# Edits to a minibinder against SdhE

The target is SdhE from Alphaproteobacteria, an assembly factor that helps attach FAD to succinate dehydrogenase. The binding site combines a helix rich in positive charge, the loop that follows it, and a neighbouring acidic stretch. All structures and binding effects here are computed, not measured.

Target sequence: MAEDIEIRRKRLLHRSLYTGMKEVDILLGSFARRHLQTFTEVELDQYETLLESYDDPQIYAWAIGRDPVPPHLDTGVMKLLKAYKLSF

Starting binder, 85 residues: SEENLSPEQLRRLRMARLRFRRNARVFFGFVREGGLSEKEIKFLEKTKKEITEDYEEIVEIYPPDKPRFGKVLKEVEKLLKELLQ

A model of the two together, with the target as the first chain:
């Protein structure tokens, strides 16, 4: 059963705004505000899988380049996230 | 105390706490924005059910968490009741 697309985007936005770490909240929250409205369903799937499969410190370490991104996770969304961090 | 929990119980507790906090933040975020559609209210009912299930798992594993997480669940319940009036 498919979730309503607008509810899905809003849910992912609010998930991105809360991590408990100020730096991560700022990065993921602003990234989500910038990109979620234009994500295709494939990109929403990629982003949701990332958020649900890994803890926020690890996602942050990948996004800022502290840890190398495993090749299977280096999706279009991960590339956008890394590029977004570089524009700070 | 948490030191008396098995590794498996501690893993389950940490995951239930994480899910609870994430779902509660999503719930409060929707309510804070306002202007909720009927579909969004149904989503919030589902989210409250998930928060309740995670609360029950947390308290089952580690009863000392009850006051802290219970306070949040009570606020979720209060807000949802107000939305359904």
């Amino acid at each position: 059963m498919a979730e309503d697309i607008e509810i899905r985007r809003k849910r992912l936005l609010h998930r991105s705004l809360y991590t408990g770490m100020k730096e991560v909240d700022i990065l993921l929250g602003s990234f989500a505000r910038r990109h979620l409205q234009t994500f295709t369903e494939v990109e929403l799937d990629q982003y949701e899988t990332l958020l649900e499969s890994y803890d926020d410190p690890q996602i942050y370490a990948w996004a800022i380049g502290r840890d190398p991104v495993p090749p299977h996770l280096d999706t279009g969304v991960m590339k956008l996230l890394k590029a977004y961090k570089l524009s700070f | 105390s948490e030191e008396n929990l098995s590794p498996e119980q501690l893993r389950r507790l940490r995951m239930a706490r994480l899910r609870f906090r994430r779902n509660a933040r999503v719930f409060f975020g929707f309510v804070r924005e306002g202007g909720l559609s009927e579909k969004e209210i149904k989503f919030l009912e589902k989210t409250k059910k998930e928060i309740t299930e995670d609360y029950e798992e947390i308290v089952e594993i580690y009863p000392p968490d009850k006051p802290r997480f219970g306070k949040v669940l009570k606020e979720v319940e209060k807000l949802l009741k107000e939305l359904l009036q």

At the start, the binder's first helix lays V26 and F30 across the target surface formed by K10, R11, H14 and R15. From the same helix, R22 pairs with target D56, E33 pairs with target K10, and R25 rests on target Y18. The second helix sets F43 against target I7 and R11, while its K39 and E40 form salt bridges with target D4 and K10, respectively.

Mutant 1. Should the binder carry G29→Y, its predicted affinity falls sharply. Binder G29, in the first helix, only grazes target H14, and with tyrosine there the complex cannot be modelled reliably. A plausible reading is that the helices lie too close at this point to admit a large ring. The starting design remains the running best.

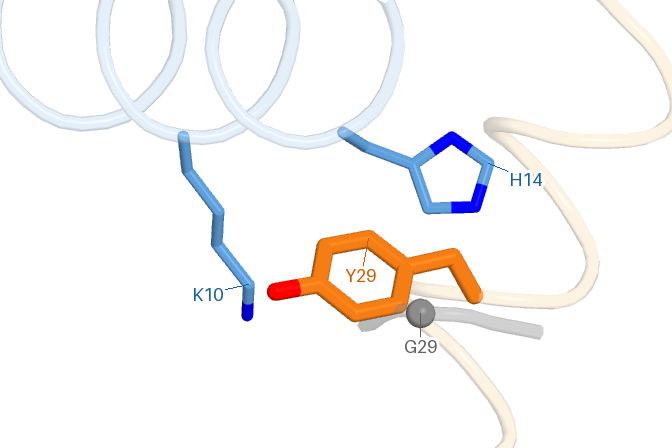
G29→Y is shown with the old residue in gray, the new side chain in orange, and target K10 and H14 in blue. Only one of the repeated predictions is pictured each time, with dashes for its possible hydrogen bonds; the discussion ignores those that don't recur across predictions.

Mutant 2. The modelled interaction made by the E33→D mutant gains strength over the running best. Both acids lie against target K10 and form a salt bridge with it, but aspartate also hydrogen-bonds to target H14. Being one methylene shorter, it seems to hold its carboxylate where both partners can use it. The edit is carried forward.

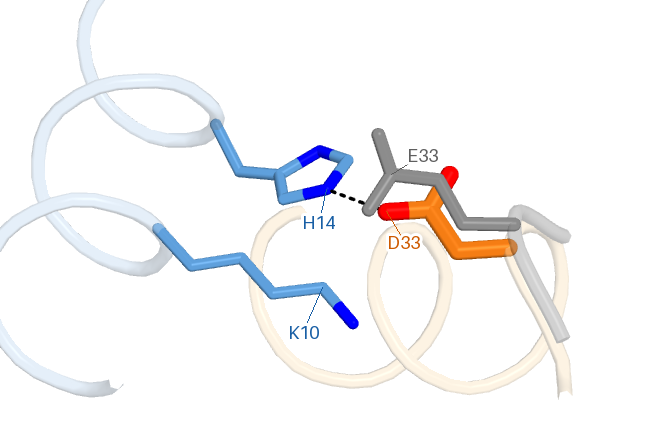
E33→D is shown beside target K10 and H14.

Mutant 3. Where F30→A is made, the binder's computed affinity drops steeply. The phenylalanine extends from the first helix to cover target K10, R11 and H14, whereas the alanine mutant has no dependable placement. Lysine and arginine have long hydrocarbon stems, and a methyl group probably cannot bury them as a ring does.

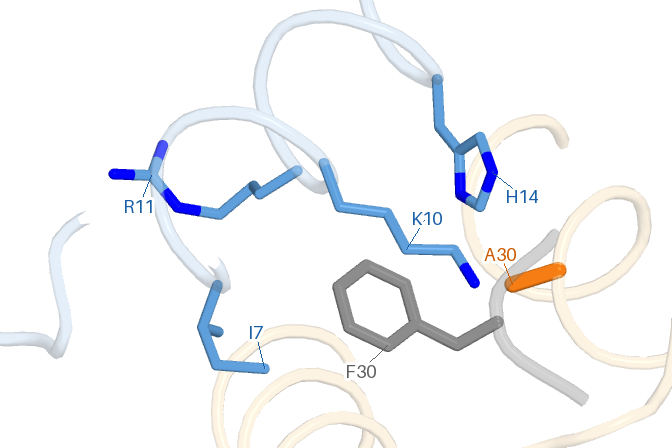
F30→A appears with target I7, K10, R11 and H14.

Mutant 4. Should the binder carry D33→Q, its affinity is expected to fall. Glutamine still touches target K10 and hydrogen-bonds to target H14, but the salt bridge disappears. Elsewhere, binder V26 leaves target H14 and binder R22 gains a hydrogen bond to the backbone of target Y54. Charge seems to matter here: of the residues tried, only aspartate supplies both the salt bridge and the hydrogen bond, and it stays.

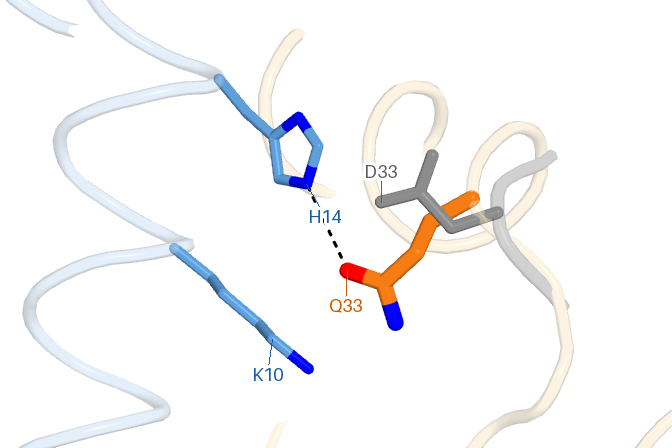
D33→Q is drawn with target K10 and H14.

Mutant 5. The predicted interaction of the F30→S mutant loses much of its strength against the running best. The ring that lay on target K10, R11 and H14 is gone, and again no trustworthy arrangement emerges. Since polar serine and nonpolar alanine both fare badly, the lost ring is the likely common cause.

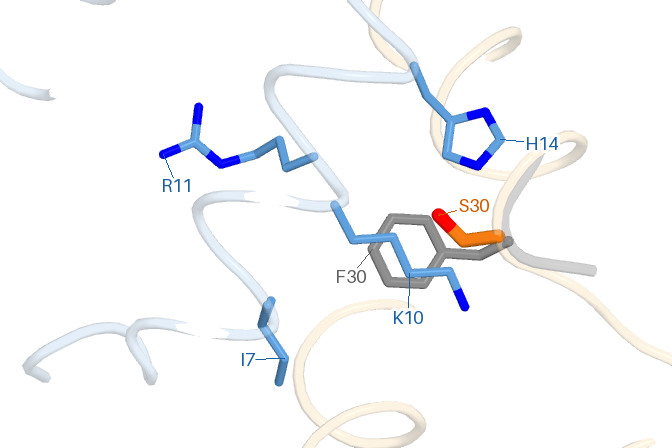
The F30→S mutant is laid onto the earlier design's pose, near target I7, K10, R11 and H14.

Mutant 6. Where R11→E is made in the binder's first helix, predicted affinity is essentially preserved. Neither side chain makes lasting contact with the target, which may be why reversing the charge matters so little. Binder R14 gains a salt bridge with target D55, and binder R22 a hydrogen bond to the backbone of target Y54, without evident benefit. The edit is not kept.

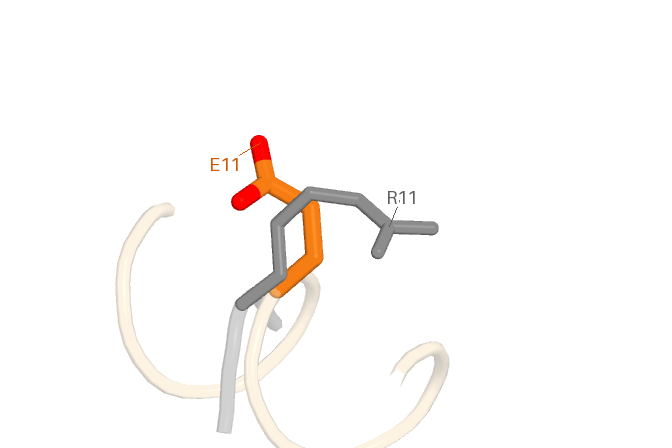
Binder R11→E is shown, with no target residue close enough to draw.

Mutant 7. Should the binder carry E53→K, its computed affinity holds about steady. This position lies in the second helix, and neither glutamate nor lysine engages the target consistently, so the interface appears indifferent to its charge. The running best retains E53.

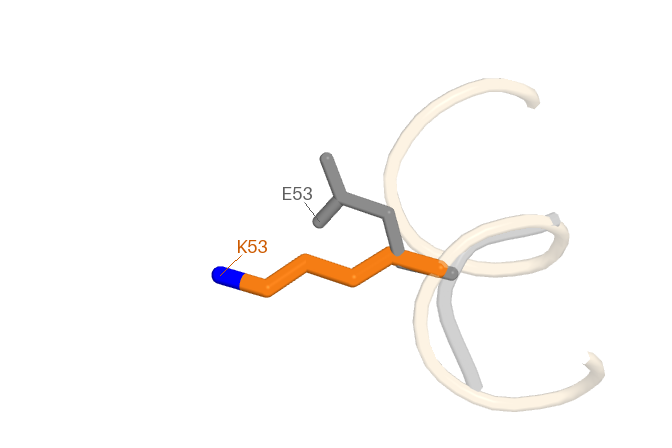
Binder E53→K appears without any target residue in drawing range.

Mutant 8. The modelled interaction made by the R22→N mutant gains greatly in strength over the running best. Arginine at this first-helix position pairs with target D56, but also brings its positive charge close to target R15. Asparagine gives up the salt bridge and hydrogen-bonds to that arginine, while still lying against it and bonding to the backbone of target L51. Nearby, binder L18 settles onto target Y54 and D55, and binder R25 moves from target Y18 to the backbone of target R15. Relief of repulsion and this rearrangement probably both contribute. N22 joins D33 in the running best.

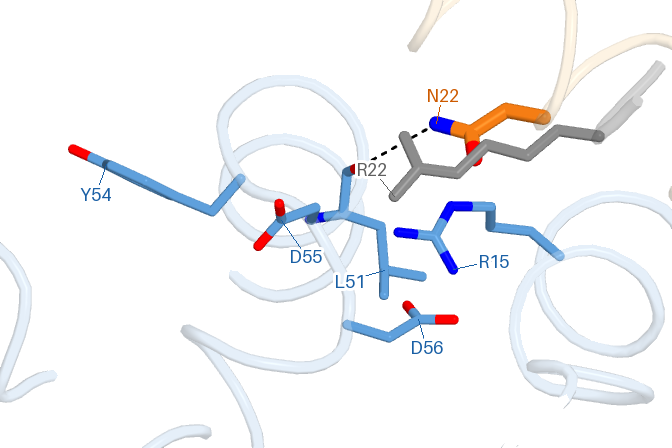
R22→N is shown among target R15, L51, Y54, D55 and D56.

Mutant 9. Where binder R11→E is made on this new background, expected affinity is roughly unchanged. The position still has no stable partner on the target. Binder R14 picks up a hydrogen bond to the backbone of target S53, but an extra modelled contact need not mean a better design. The edit is left behind.

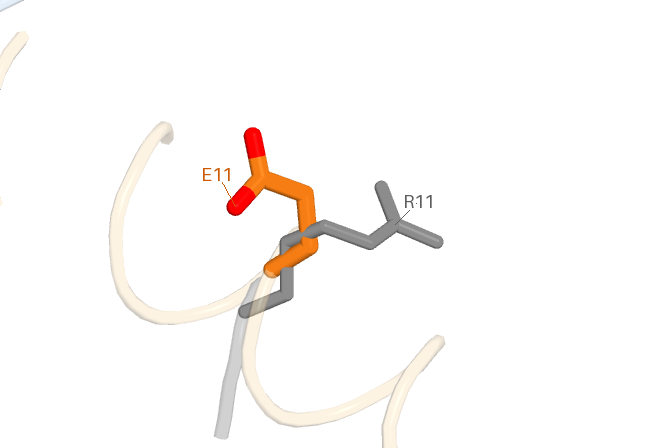
Binder R11→E is pictured with no target residue near enough to include.

Mutant 10. Should the binder carry R21→K, its predicted affinity stays about level. Although it sits next to binder N22, this position holds no persistent target contact with either side chain. The swap also conserves positive charge, so there is presumably little to disturb. R21 stays.

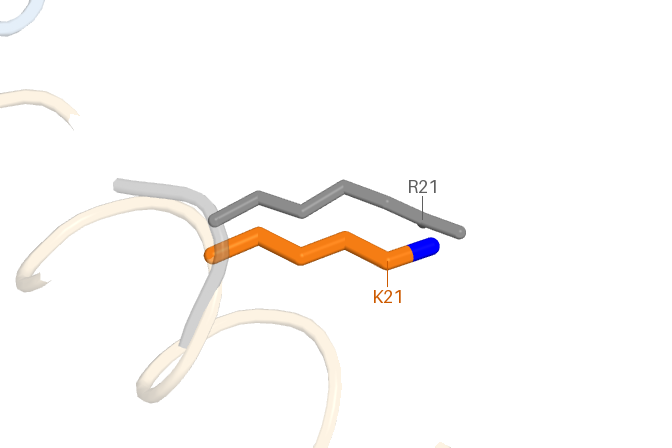
R21→K is shown, with the target's residues too distant to draw.

Mutant 11. The computed interaction of the R25→A mutant is far weaker than that of the running best. Binder R25 lies along target R15, hydrogen-bonds to the target backbone at R15 and L17, and pairs with target D56. Alanine merely brushes target H14 and Y18, while binder L18 loses target D55 and binder V26 loses target H14. The arginine's polar network apparently outweighs the cost of sitting near a like charge.

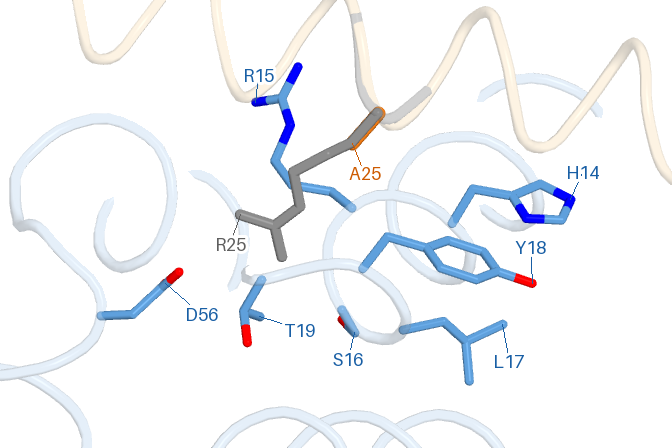
R25→A is drawn with target H14 through T19 and D56.

Mutant 12. Where M15→T is made, the binder's predicted affinity slips. This first-helix methionine only skims target E52 and S53, and threonine keeps no regular contact. Such light contacts explain little, though threonine's shorter reach or its poorer fit to a helical backbone could contribute.

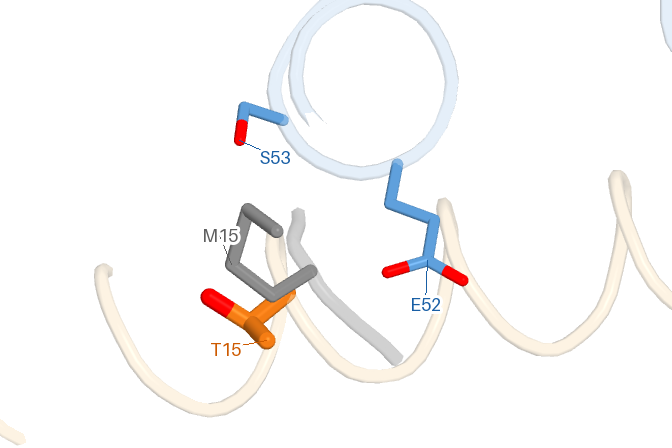
M15→T appears beside target E52 and S53.

Mutant 13. Should the binder carry F43→V, its modelled affinity falls a long way. From the second helix, phenylalanine spans target I7 and R11, while valine reaches only I7. A new contact between binder R25 and target T19 does not compensate. Both residues are hydrophobic, which suggests that this position also needs size and reach.

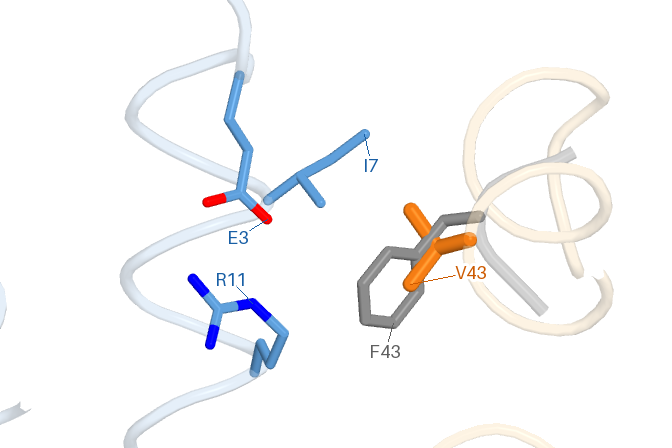
F43→V is shown with target E3, I7 and R11.

Mutant 14. The predicted interaction of the E53→K mutant, now made with binder N22 in place, keeps about the strength of the running best. As before, neither residue has a settled contact with the target, and the edit is not carried forward.

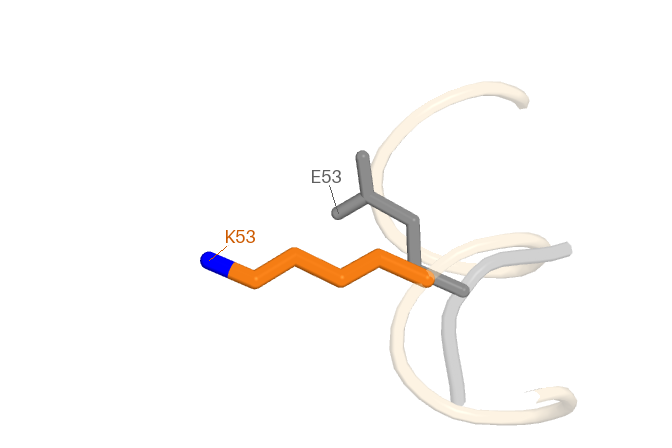
Binder E53→K is drawn with no target residue close enough to appear.

Mutant 15. Where L18→I is made, the binder's computed affinity declines. Leucine in the first helix rests on target S53, Y54 and D55, and isoleucine retains only Y54. The two are isomers, so shape is the likely cause: branching nearer the backbone seems to cover this stretch less well.

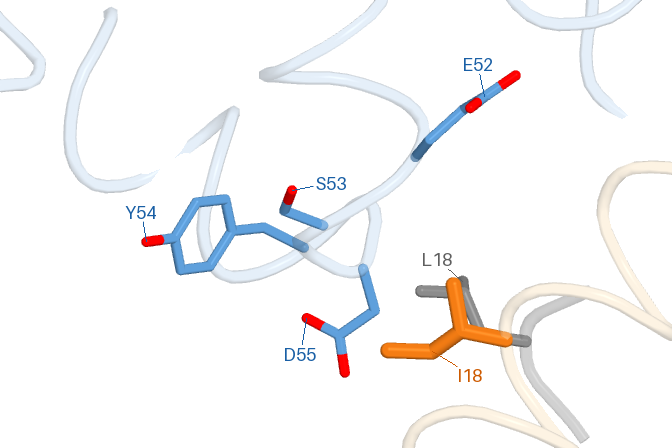
L18→I is pictured with target E52, S53, Y54 and D55.

Mutant 16. Should the binder carry N22→D, its affinity is predicted to plunge. Aspartate forms a salt bridge with target R15, but loses asparagine's hydrogen bonds to that residue and to the backbone of target L51. Binder L18 comes off target Y54 and D55, and binder R25 shifts from the backbone of target L17 back to target Y18. Asparagine and arginine can both donate a hydrogen bond to a backbone carbonyl, whereas a charged aspartate cannot. That, and perhaps repulsion from the target's acidic stretch, may outweigh the new charge pair.

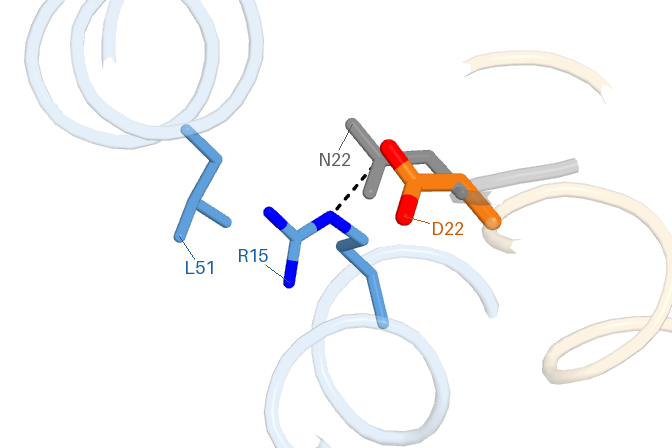
N22→D is shown beside target R15 and L51.

Mutant 17. The modelled interaction made by the R32→L mutant loses a great deal of strength against the running best. Binder R32, late in the first helix, leans on target Y18. Leucine finds no lasting contact, and binder R25 loses its hydrogen bond to the backbone of target L17. Arginine's length and flat guanidinium group suit a tyrosine ring, and may help steady this target loop.

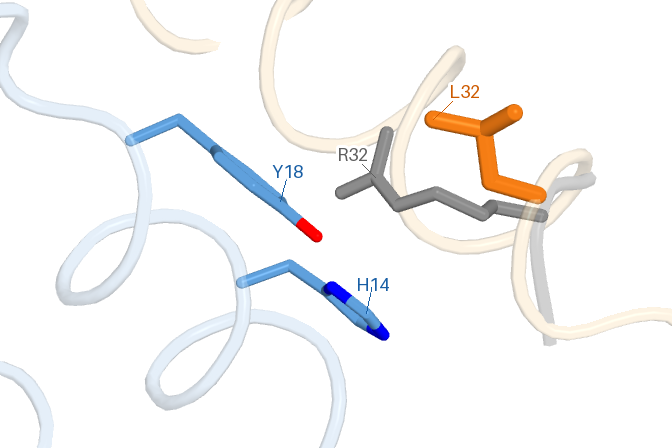
R32→L appears with target H14 and Y18.

Mutant 18. Where R25→H is made, the binder's expected affinity drops heavily. Histidine lies against target Y18, but makes neither the backbone hydrogen bonds to target R15 and L17 nor the salt bridge to target D56. Taken with the alanine mutant, this suggests that bulk cannot replace arginine's reach, charge and hydrogen-bond donors.

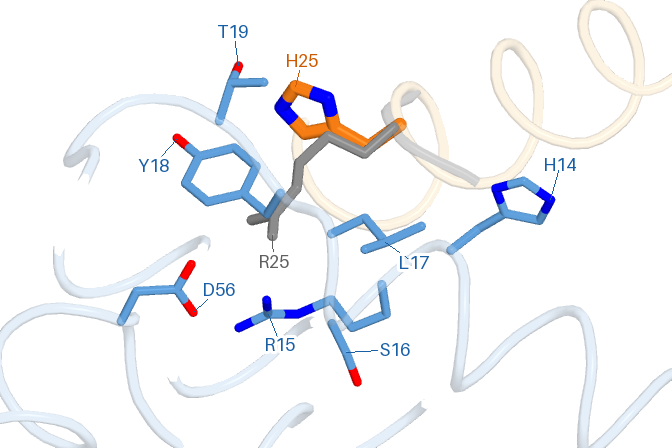
R25→H is shown with target H14 through T19 and D56.

The best design overall carries E33→D + R22→N. It is predicted to bind far better than the start, and its interface is modelled with confidence.

Final binder: SEENLSPEQLRRLRMARLRFRNNARVFFGFVRDGGLSEKEIKFLEKTKKEITEDYEEIVEIYPPDKPRFGKVLKEVEKLLKELLQ

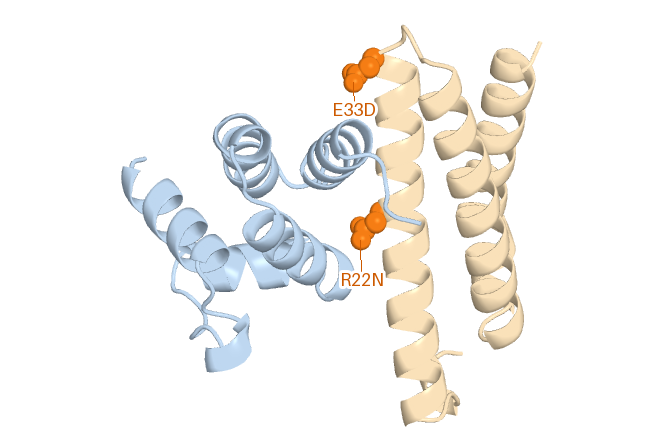
The whole final complex is shown with the target in pale blue, the binder in pale orange, and the side chains changed by E33→D + R22→N as orange spheres.

Against the target's basic helix, the predictions favor large aromatic side chains at binder positions 30 and 43, which together cover target I7, K10, R11 and H14. They prefer glycine to tyrosine at binder position 29, and aspartate at 33, where it engages both target K10 and H14. Binder V26, K39 and E40 add packing and charge pairs, although no mutant tests them.

Where that helix meets the acidic stretch, the predictions favor a neutral asparagine at binder position 22, able to bond with both target R15 and the backbone of target L51. They favor arginine at binder position 25 to link the target backbone with target D56, and another at 32 to meet target Y18. Binder L18 covers target S53 to D55, with binder M15 preferred to threonine at the rim.

The changes to avoid, by these predictions, are shrinking either of the binder's F30 and F43, crowding position 29, neutralizing 33, placing either charge at 22, shortening the arginines at 25 and 32, and introducing beta-branched residues at 15 or 18. The edits tried at binder positions 11, 21 and 53, which lack stable target contacts, leave predicted binding about the same.